# Nanobody mutations at the interface with a DUF192 protein

The target is a DUF192 domain-containing protein from *Pseudidiomarina*.

Target sequence: MFRTKHTLASVLLLACGYLAPLHVQAQTDCTTDADNQCSYQTTQLCIADVPGATPMQVEIADTFGKRARGLMHRDGLPTHQGMWFLYDSERPGYSGFWMYNTRIPLDIAYLDEDLRVVKTFTMQPCTSVNPRNCPSYKPGANYWSALEMSAGYFDQYGITSGTQLQLCD

Starting nanobody: QVQLQESGGGLVQPGGSLRLSCAASGFTFRRYSMYWVRQAPEKGLEWVSTINRYGVGTYYKDSVKGRFTVSRDNAKNTLYLQMNSLKPEDAAQYYCARSDVENEQIDYRGQGTQVTVSS

The two are predicted to dock like this:
Amino acid sequence: MFRTKHTLASVLLLACGYLAPLHVQAQTDCTTDADNQCSYQTTQLCIADVPGATPMQVEIADTFGKRARGLMHRDGLPTHQGMWFLYDSERPGYSGFWMYNTRIPLDIAYLDEDLRVVKTFTMQPCTSVNPRNCPSYKPGANYWSALEMSAGYFDQYGITSGTQLQLCD
Amino acid sequence: QVQLQESGGGLVQPGGSLRLSCAASGFTFRRYSMYWVRQAPEKGLEWVSTINRYGVGTYYKDSVKGRFTVSRDNAKNTLYLQMNSLKPEDAAQYYCARSDVENEQIDYRGQGTQVTVSS
């Protein structure tokens, strides 16, 4: 729950040149339309204290449109590939992910500020035409990011509540 | 008490390079996306680059893509802009900036550092 801040302090700081409205990142964001050609930057996440484990190659969803689209419309997800959903603020534990327009089963890990797993689920596809028929998977704990991988990945590679993740070296 | 202090500007020939730094204090730097913006004389404030709080999502104005690289070191509370292949149109006062957590509204920026490109 966020609010735009417009204060009298902002007006005072304009005289010193410290605050001005940011004119727009002119980049078009992703949409949830099936035919949208969305492109994601990638990085690698690693399990801390597991040397030699294969890195997770993850697409980065750090804008509103990229997060909203997520892994919608995908027909598959290679092993060790996934998506990392990043937020600029802490998310409440009553706000969870859903699987609307997601045709493949996924594992999700909710991560705290330090990339420690606070909760995991295996999520089932939801292809209902009515989005209200798609349940959300609510972690019950606040989180700062979420990681989606193919279903079964976290069991296979030992990722559970308390697991520490990190950006790979 | 949010403070952002830019440095590393100067005079450079066209095609040259500069590396800007921004030292941050008075807030939890690692929680925020950070911005580089610039202002040339008699022009409005222009967005240059954004980096997400983990340093792995980066975004650039089209005219600087491939020439500028934004980075951050969260352990040092420092934001960087590596500027290569500088052009006369890049000459400006450069500011680092933070947005509020609600969206893309800048709520703080530093005093800036001047970049001058001349033959």

All structures and effects described here are computational predictions, and none comes from a measurement.

## CDR1 and CDR2

The R30S+G57L mutant is predicted to bind far more weakly than the starting design, which remains the baseline. The mutant cannot be placed reliably on the target. Serine gives up the charge behind the salt bridge from binder Arg30 to target Glu113, and leucine adds bulk where binder Gly57 grazes target Gln41 and Asp62. Either change could be responsible.

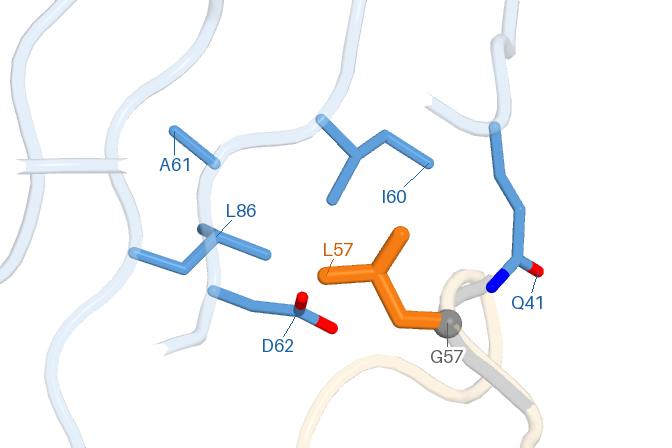
G57L overlaid on the baseline pose near target Gln41, Ile60 and Asp62, with the old residue in gray, the new one in orange and target residues in blue. In every panel, a dashed line is a polar contact in that particular model; only those that persist from model to model count as bonds in the text.

R31W+N52R is also predicted to bind much more weakly, and its position on the target is uncertain. In the baseline, binder Arg31 pairs with target Glu113 and rests against Trp144, while binder Asn52 hydrogen-bonds to target Asp62. Tryptophan cannot keep the salt bridge, and arginine, although opposite in charge to Asp62, may be too long for position 52.

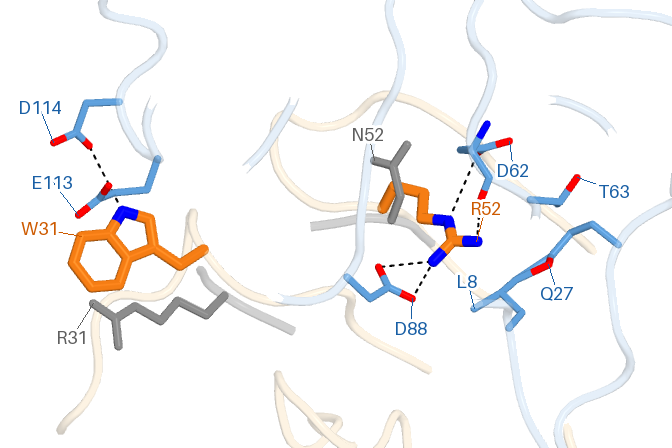
R31W+N52R, with target Asp62, Thr63, Asp88 and Glu113.

With R31S+Y59W, predicted binding is far weaker, and no dependable complex emerges. The charge facing target Glu113 is again removed, along with the hydroxyl of binder Tyr59, a residue that hydrogen-bonds to target Asp62 and Lys66. Tryptophan is still aromatic but probably cannot reproduce those bonds. The two losses cannot be separated.

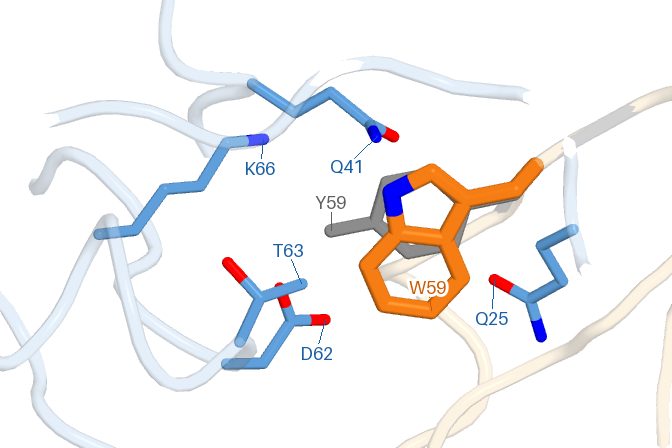
Y59W overlaid on the baseline pose, with target Asp62, Thr63 and Lys66.

## The CDR3 edge and the middle of CDR2

Q105I is predicted to bind about as tightly as the baseline and is not kept. The pose shifts, but binder residue 105 only brushes target Pro21 in either form, so a hydrophobic side chain appears to find little to bury.

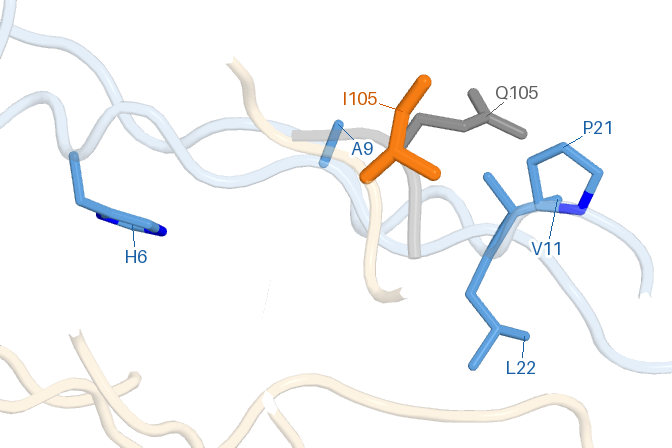
Q105I, with target His6, Val11, Pro21 and Leu22.

The R53S+G57E mutant is expected to bind much more weakly and has no well-defined binding mode. Binder Arg53 ordinarily hydrogen-bonds to the backbone of target Tyr87 and lies against Trp144, which serine is probably too short to do. Glutamate at 57 may add both crowding and repulsion near target Asp62.

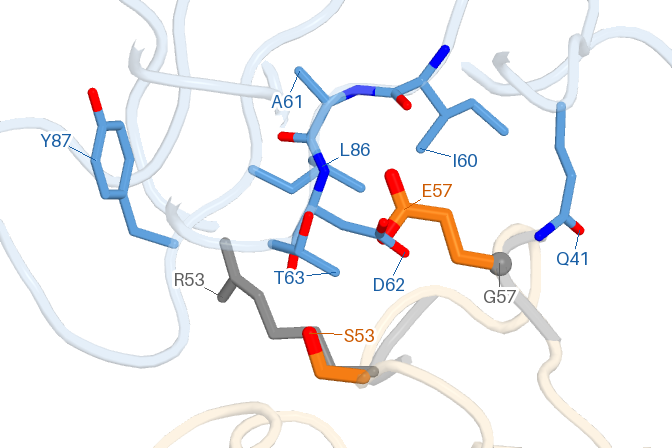
R53S+G57E overlaid on the baseline pose, with target Gln41, Asp62, Leu86 and Tyr87.

For N52M+R53F, the prediction is again far weaker binding, with no trustworthy placement. Both new side chains are hydrophobic, whereas the old residues hydrogen-bond to target Asp62 and the Tyr87 backbone. Leaving these polar groups without partners is a plausible cost, even if phenylalanine could still lie against target Trp144.

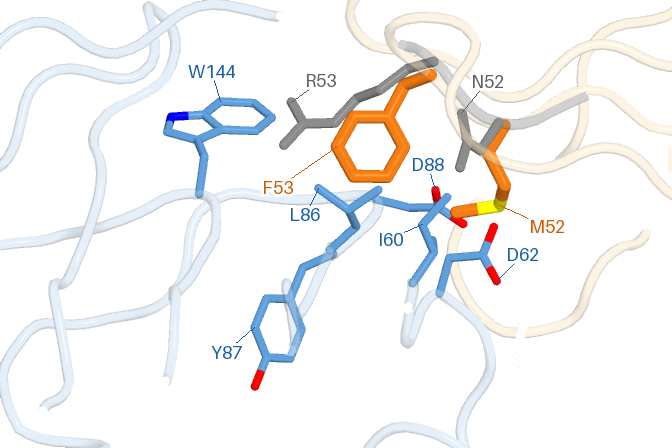
N52M+R53F overlaid on the baseline pose, with target Asp62, Tyr87 and Trp144.

D107T is predicted to bind more tightly and becomes the baseline. The residue's own contacts do not explain this: binder Asp107 skims target Leu19, and Thr107 only skims target Thr7. The nanobody shifts, however, and gains packing of its Trp47 on target Ala26, its Asn52 on target Asp62 and its Tyr54 on target Leu167. The benefit may therefore be indirect.

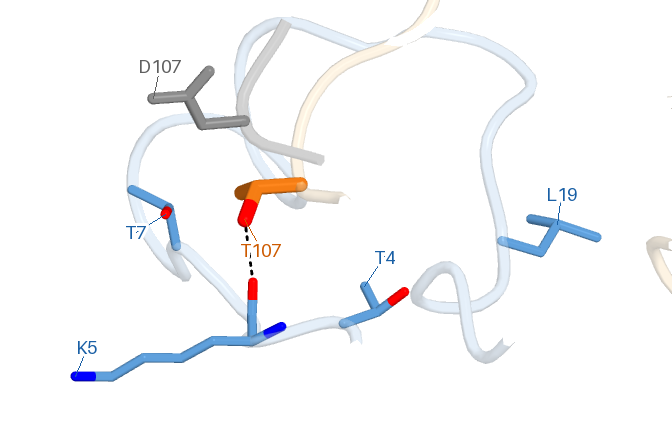
D107T, with target Thr4, Lys5, Thr7 and Leu19.

Against this new baseline, N52R+V56F is predicted to bind far more weakly, and the complex is poorly defined. Binder Asn52 both touches and hydrogen-bonds to target Asp62, and binder Val56 nestles among target Thr43, Ile60 and Leu167, all on strands. Both replacements are considerably larger, so either may overfill its site.

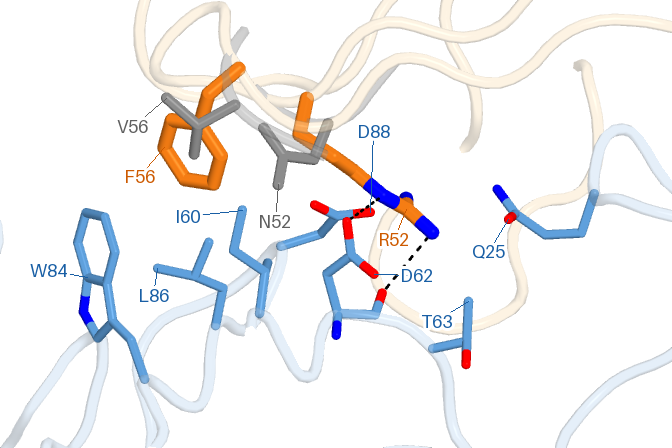
N52R+V56F, with target Ile60, Asp62, Trp84 and Leu86.

## CDR3 and CDR1

D100Q+I106V leaves predicted binding essentially unchanged and is not carried forward. Binder residue 100 has no lasting target contact before or after, and valine at 106 preserves the packing against target Leu22 and Val24. As the pose shifts, binder Glu102 gains a salt bridge to target Arg67, while binder Trp47 loses contact with target Ala26. A slightly smaller hydrophobic residue seems sufficient at 106.

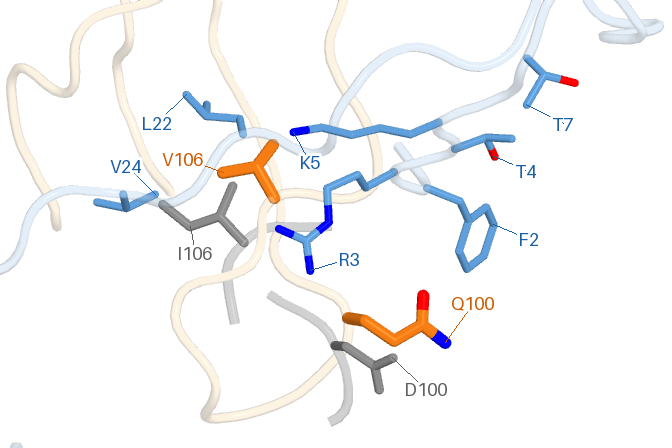
D100Q+I106V, with target Thr7, Leu22 and Val24 among the residues drawn.

The R31H+V101P mutant is predicted to bind more tightly, and both mutations join D107T in the baseline. Binder His31 stays against target Trp144 and replaces the salt bridge to Glu113 with a hydrogen bond. Binder Pro101 lightly touches target Asp88 as well as Ser89, which valine already brushes. In the shifted pose, binder Ser33 gains a backbone hydrogen bond to target Asp88, and binder Thr58 loses a hydrogen bond to target Gln41. Histidine may fit its site better, or proline may stiffen CDR3, but neither is tested alone.

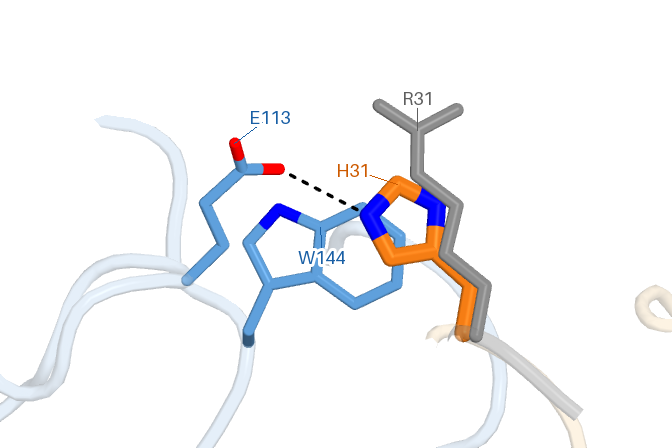
R31H, with target Glu113 and Trp144.

Y32F is expected to bind with much the same strength, so the baseline keeps tyrosine. Either ring makes only marginal contact with target Asp88, suggesting that the hydroxyl contributes little. New packing between binder Thr107 and target Pro21 brings no evident benefit.

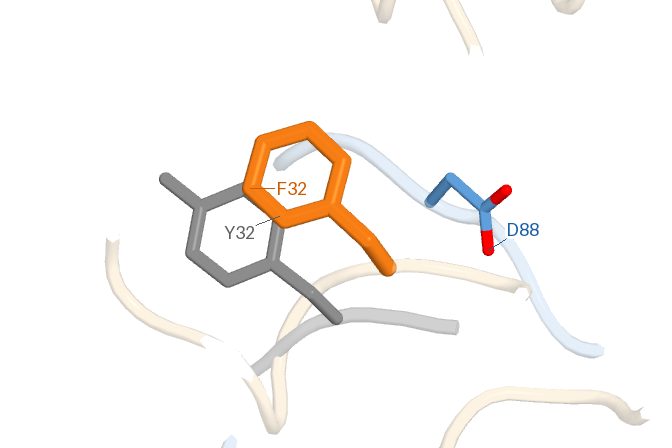
Y32F, with target Asp88.

E102D+N103S likewise makes no appreciable difference to predicted binding and is set aside. Neither binder position engages the target consistently, before or after mutation, which probably explains why shorter side chains are tolerated.

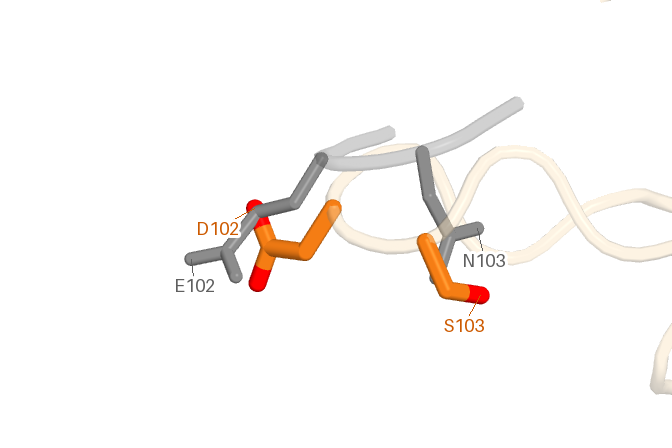
E102D+N103S, with no target residue near enough to draw.

I106T is predicted to bind far more weakly. Binder Ile106 sits against target Leu22 and Val24, whereas threonine holds no stable contact. The nanobody moves, and its Ser33 loses the backbone hydrogen bond to target Asp88. Valine, which keeps the packing in D100Q+I106V, is nearly the same size as threonine, so the likely problem is a polar hydroxyl facing a hydrophobic patch.

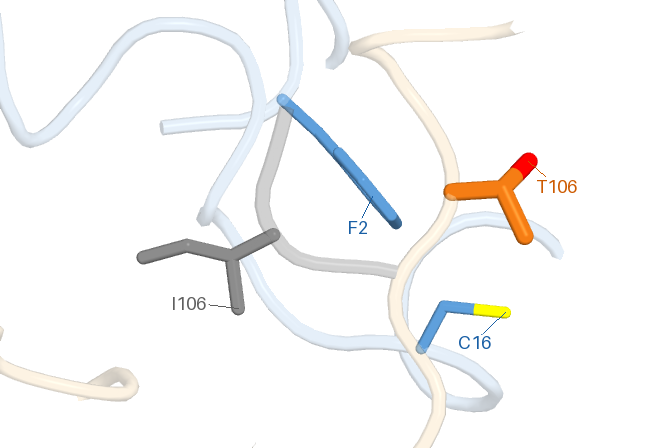
I106T, with the baseline binder overlaid on the mutant pose and target Phe2 and Cys16 drawn.

## CDR2 against the target strands

G57Y is predicted to bind much more weakly and yields no reliable arrangement of the two proteins. Binder Gly57 lies just within reach of target Gln41, Ile60 and Asp62. This single mutant shows that a change at 57 can be damaging by itself. Together with the paired mutants carrying leucine or glutamate, it suggests that the site lacks room for a sizeable side chain or needs a backbone conformation that favors glycine.

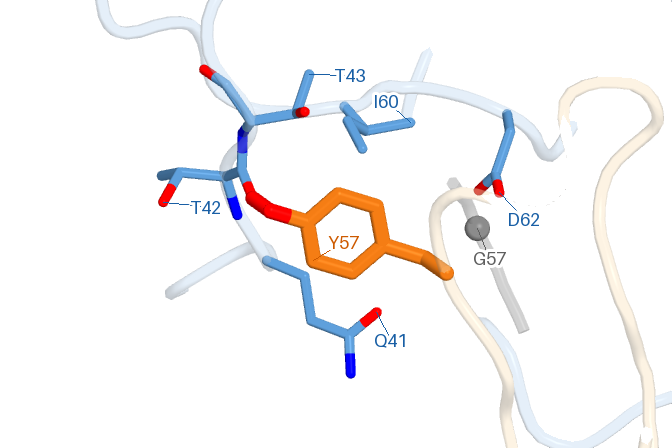
G57Y, with target Gln41, Thr43, Ile60 and Asp62.

Far weaker binding is also predicted for Y54R, whose docking is unresolved. The ring of binder Tyr54 sits in a hydrophobic cluster of target Trp84, Leu86, Leu115 and Leu167. Arginine would probably sacrifice that packing and bury a charge, a cost that the nearby target Glu113 and Asp114 apparently do not offset.

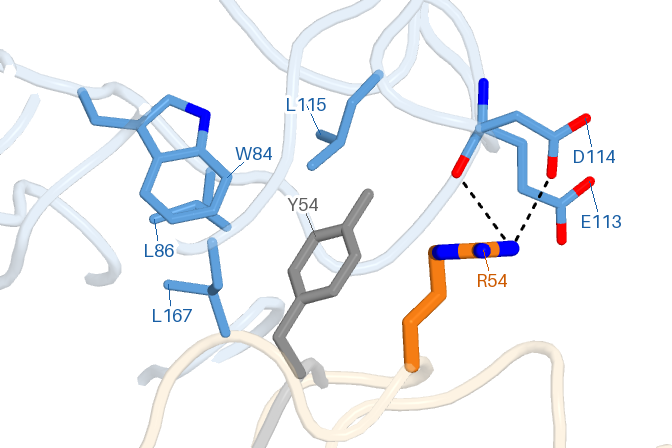
Y54R, with target Trp84, Leu86, Glu113, Asp114, Leu115 and Leu167.

## The base of CDR3

S99T is predicted to bind more weakly, and serine is retained. Binder Ser99 hydrogen-bonds to target Asp88, while threonine makes no persistent contact. The pose shifts and binder Ser33 loses its backbone bond to the same aspartate, although binder Arg30 gains a salt bridge to target Asp114. Threonine still has a hydroxyl, but its extra methyl group may prevent the geometry these hydrogen bonds need.

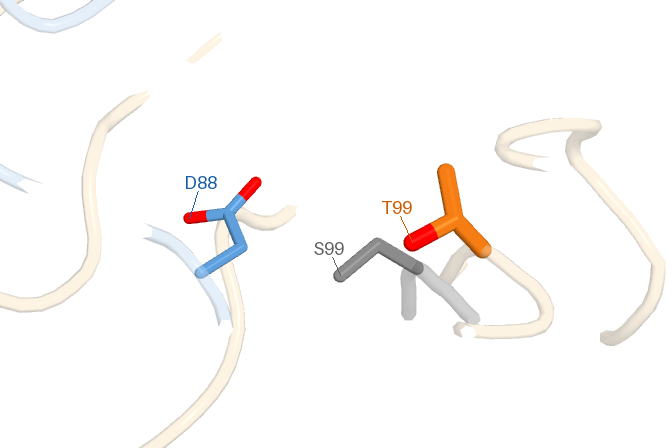
S99T, with target Asp88.

## The whole interface

The best design carries R31H+V101P+D107T. It is predicted to bind far more tightly than the starting nanobody, with moderate confidence in the modelled interface.

Final nanobody: QVQLQESGGGLVQPGGSLRLSCAASGFTFRHYSMYWVRQAPEKGLEWVSTINRYGVGTYYKDSVKGRFTVSRDNAKNTLYLQMNSLKPEDAAQYYCARSDPENEQITYRGQGTQVTVSS

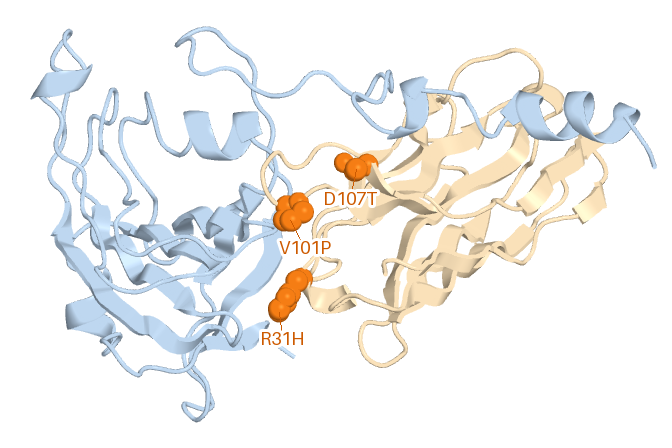
The final complex, with the target in pale blue, the binder in pale orange and the side chains of R31H+V101P+D107T as orange spheres.

The predictions favor a binder that covers the target's hydrophobic patches with nonpolar side chains. Binder Tyr54 supplies an aromatic ring to target Trp84, Leu86, Leu115 and Leu167, with the compact binder Val56 alongside. Isoleucine or valine at 106 suits target Leu22 and Val24.

Around these patches, the predictions favor closely fitted polar contacts. Binder Ser33 and Ser99 bond to target Asp88, binder Asn52 and Tyr59 to target Asp62, and binder Arg53 to the target backbone at Tyr87 and Trp144. Binder Arg30 and His31 both engage target Glu113. Support for the individual residues varies, since Ser33 is never mutated and positions 30, 31, 52, 53, 56 and 59 change only in pairs.

The changes to avoid, by these predictions, are bulk in place of binder Gly57, a charged arginine at 54, a polar residue at 106 and branching at 99. Loosely engaged binder positions such as 32, 100, 102, 103 and 105 tolerate the substitutions tried without benefit. Sparse contact does not always mean indifference, however: the binder's Gly57 is favored despite it, and so is Thr107, which may help by changing how the whole nanobody sits.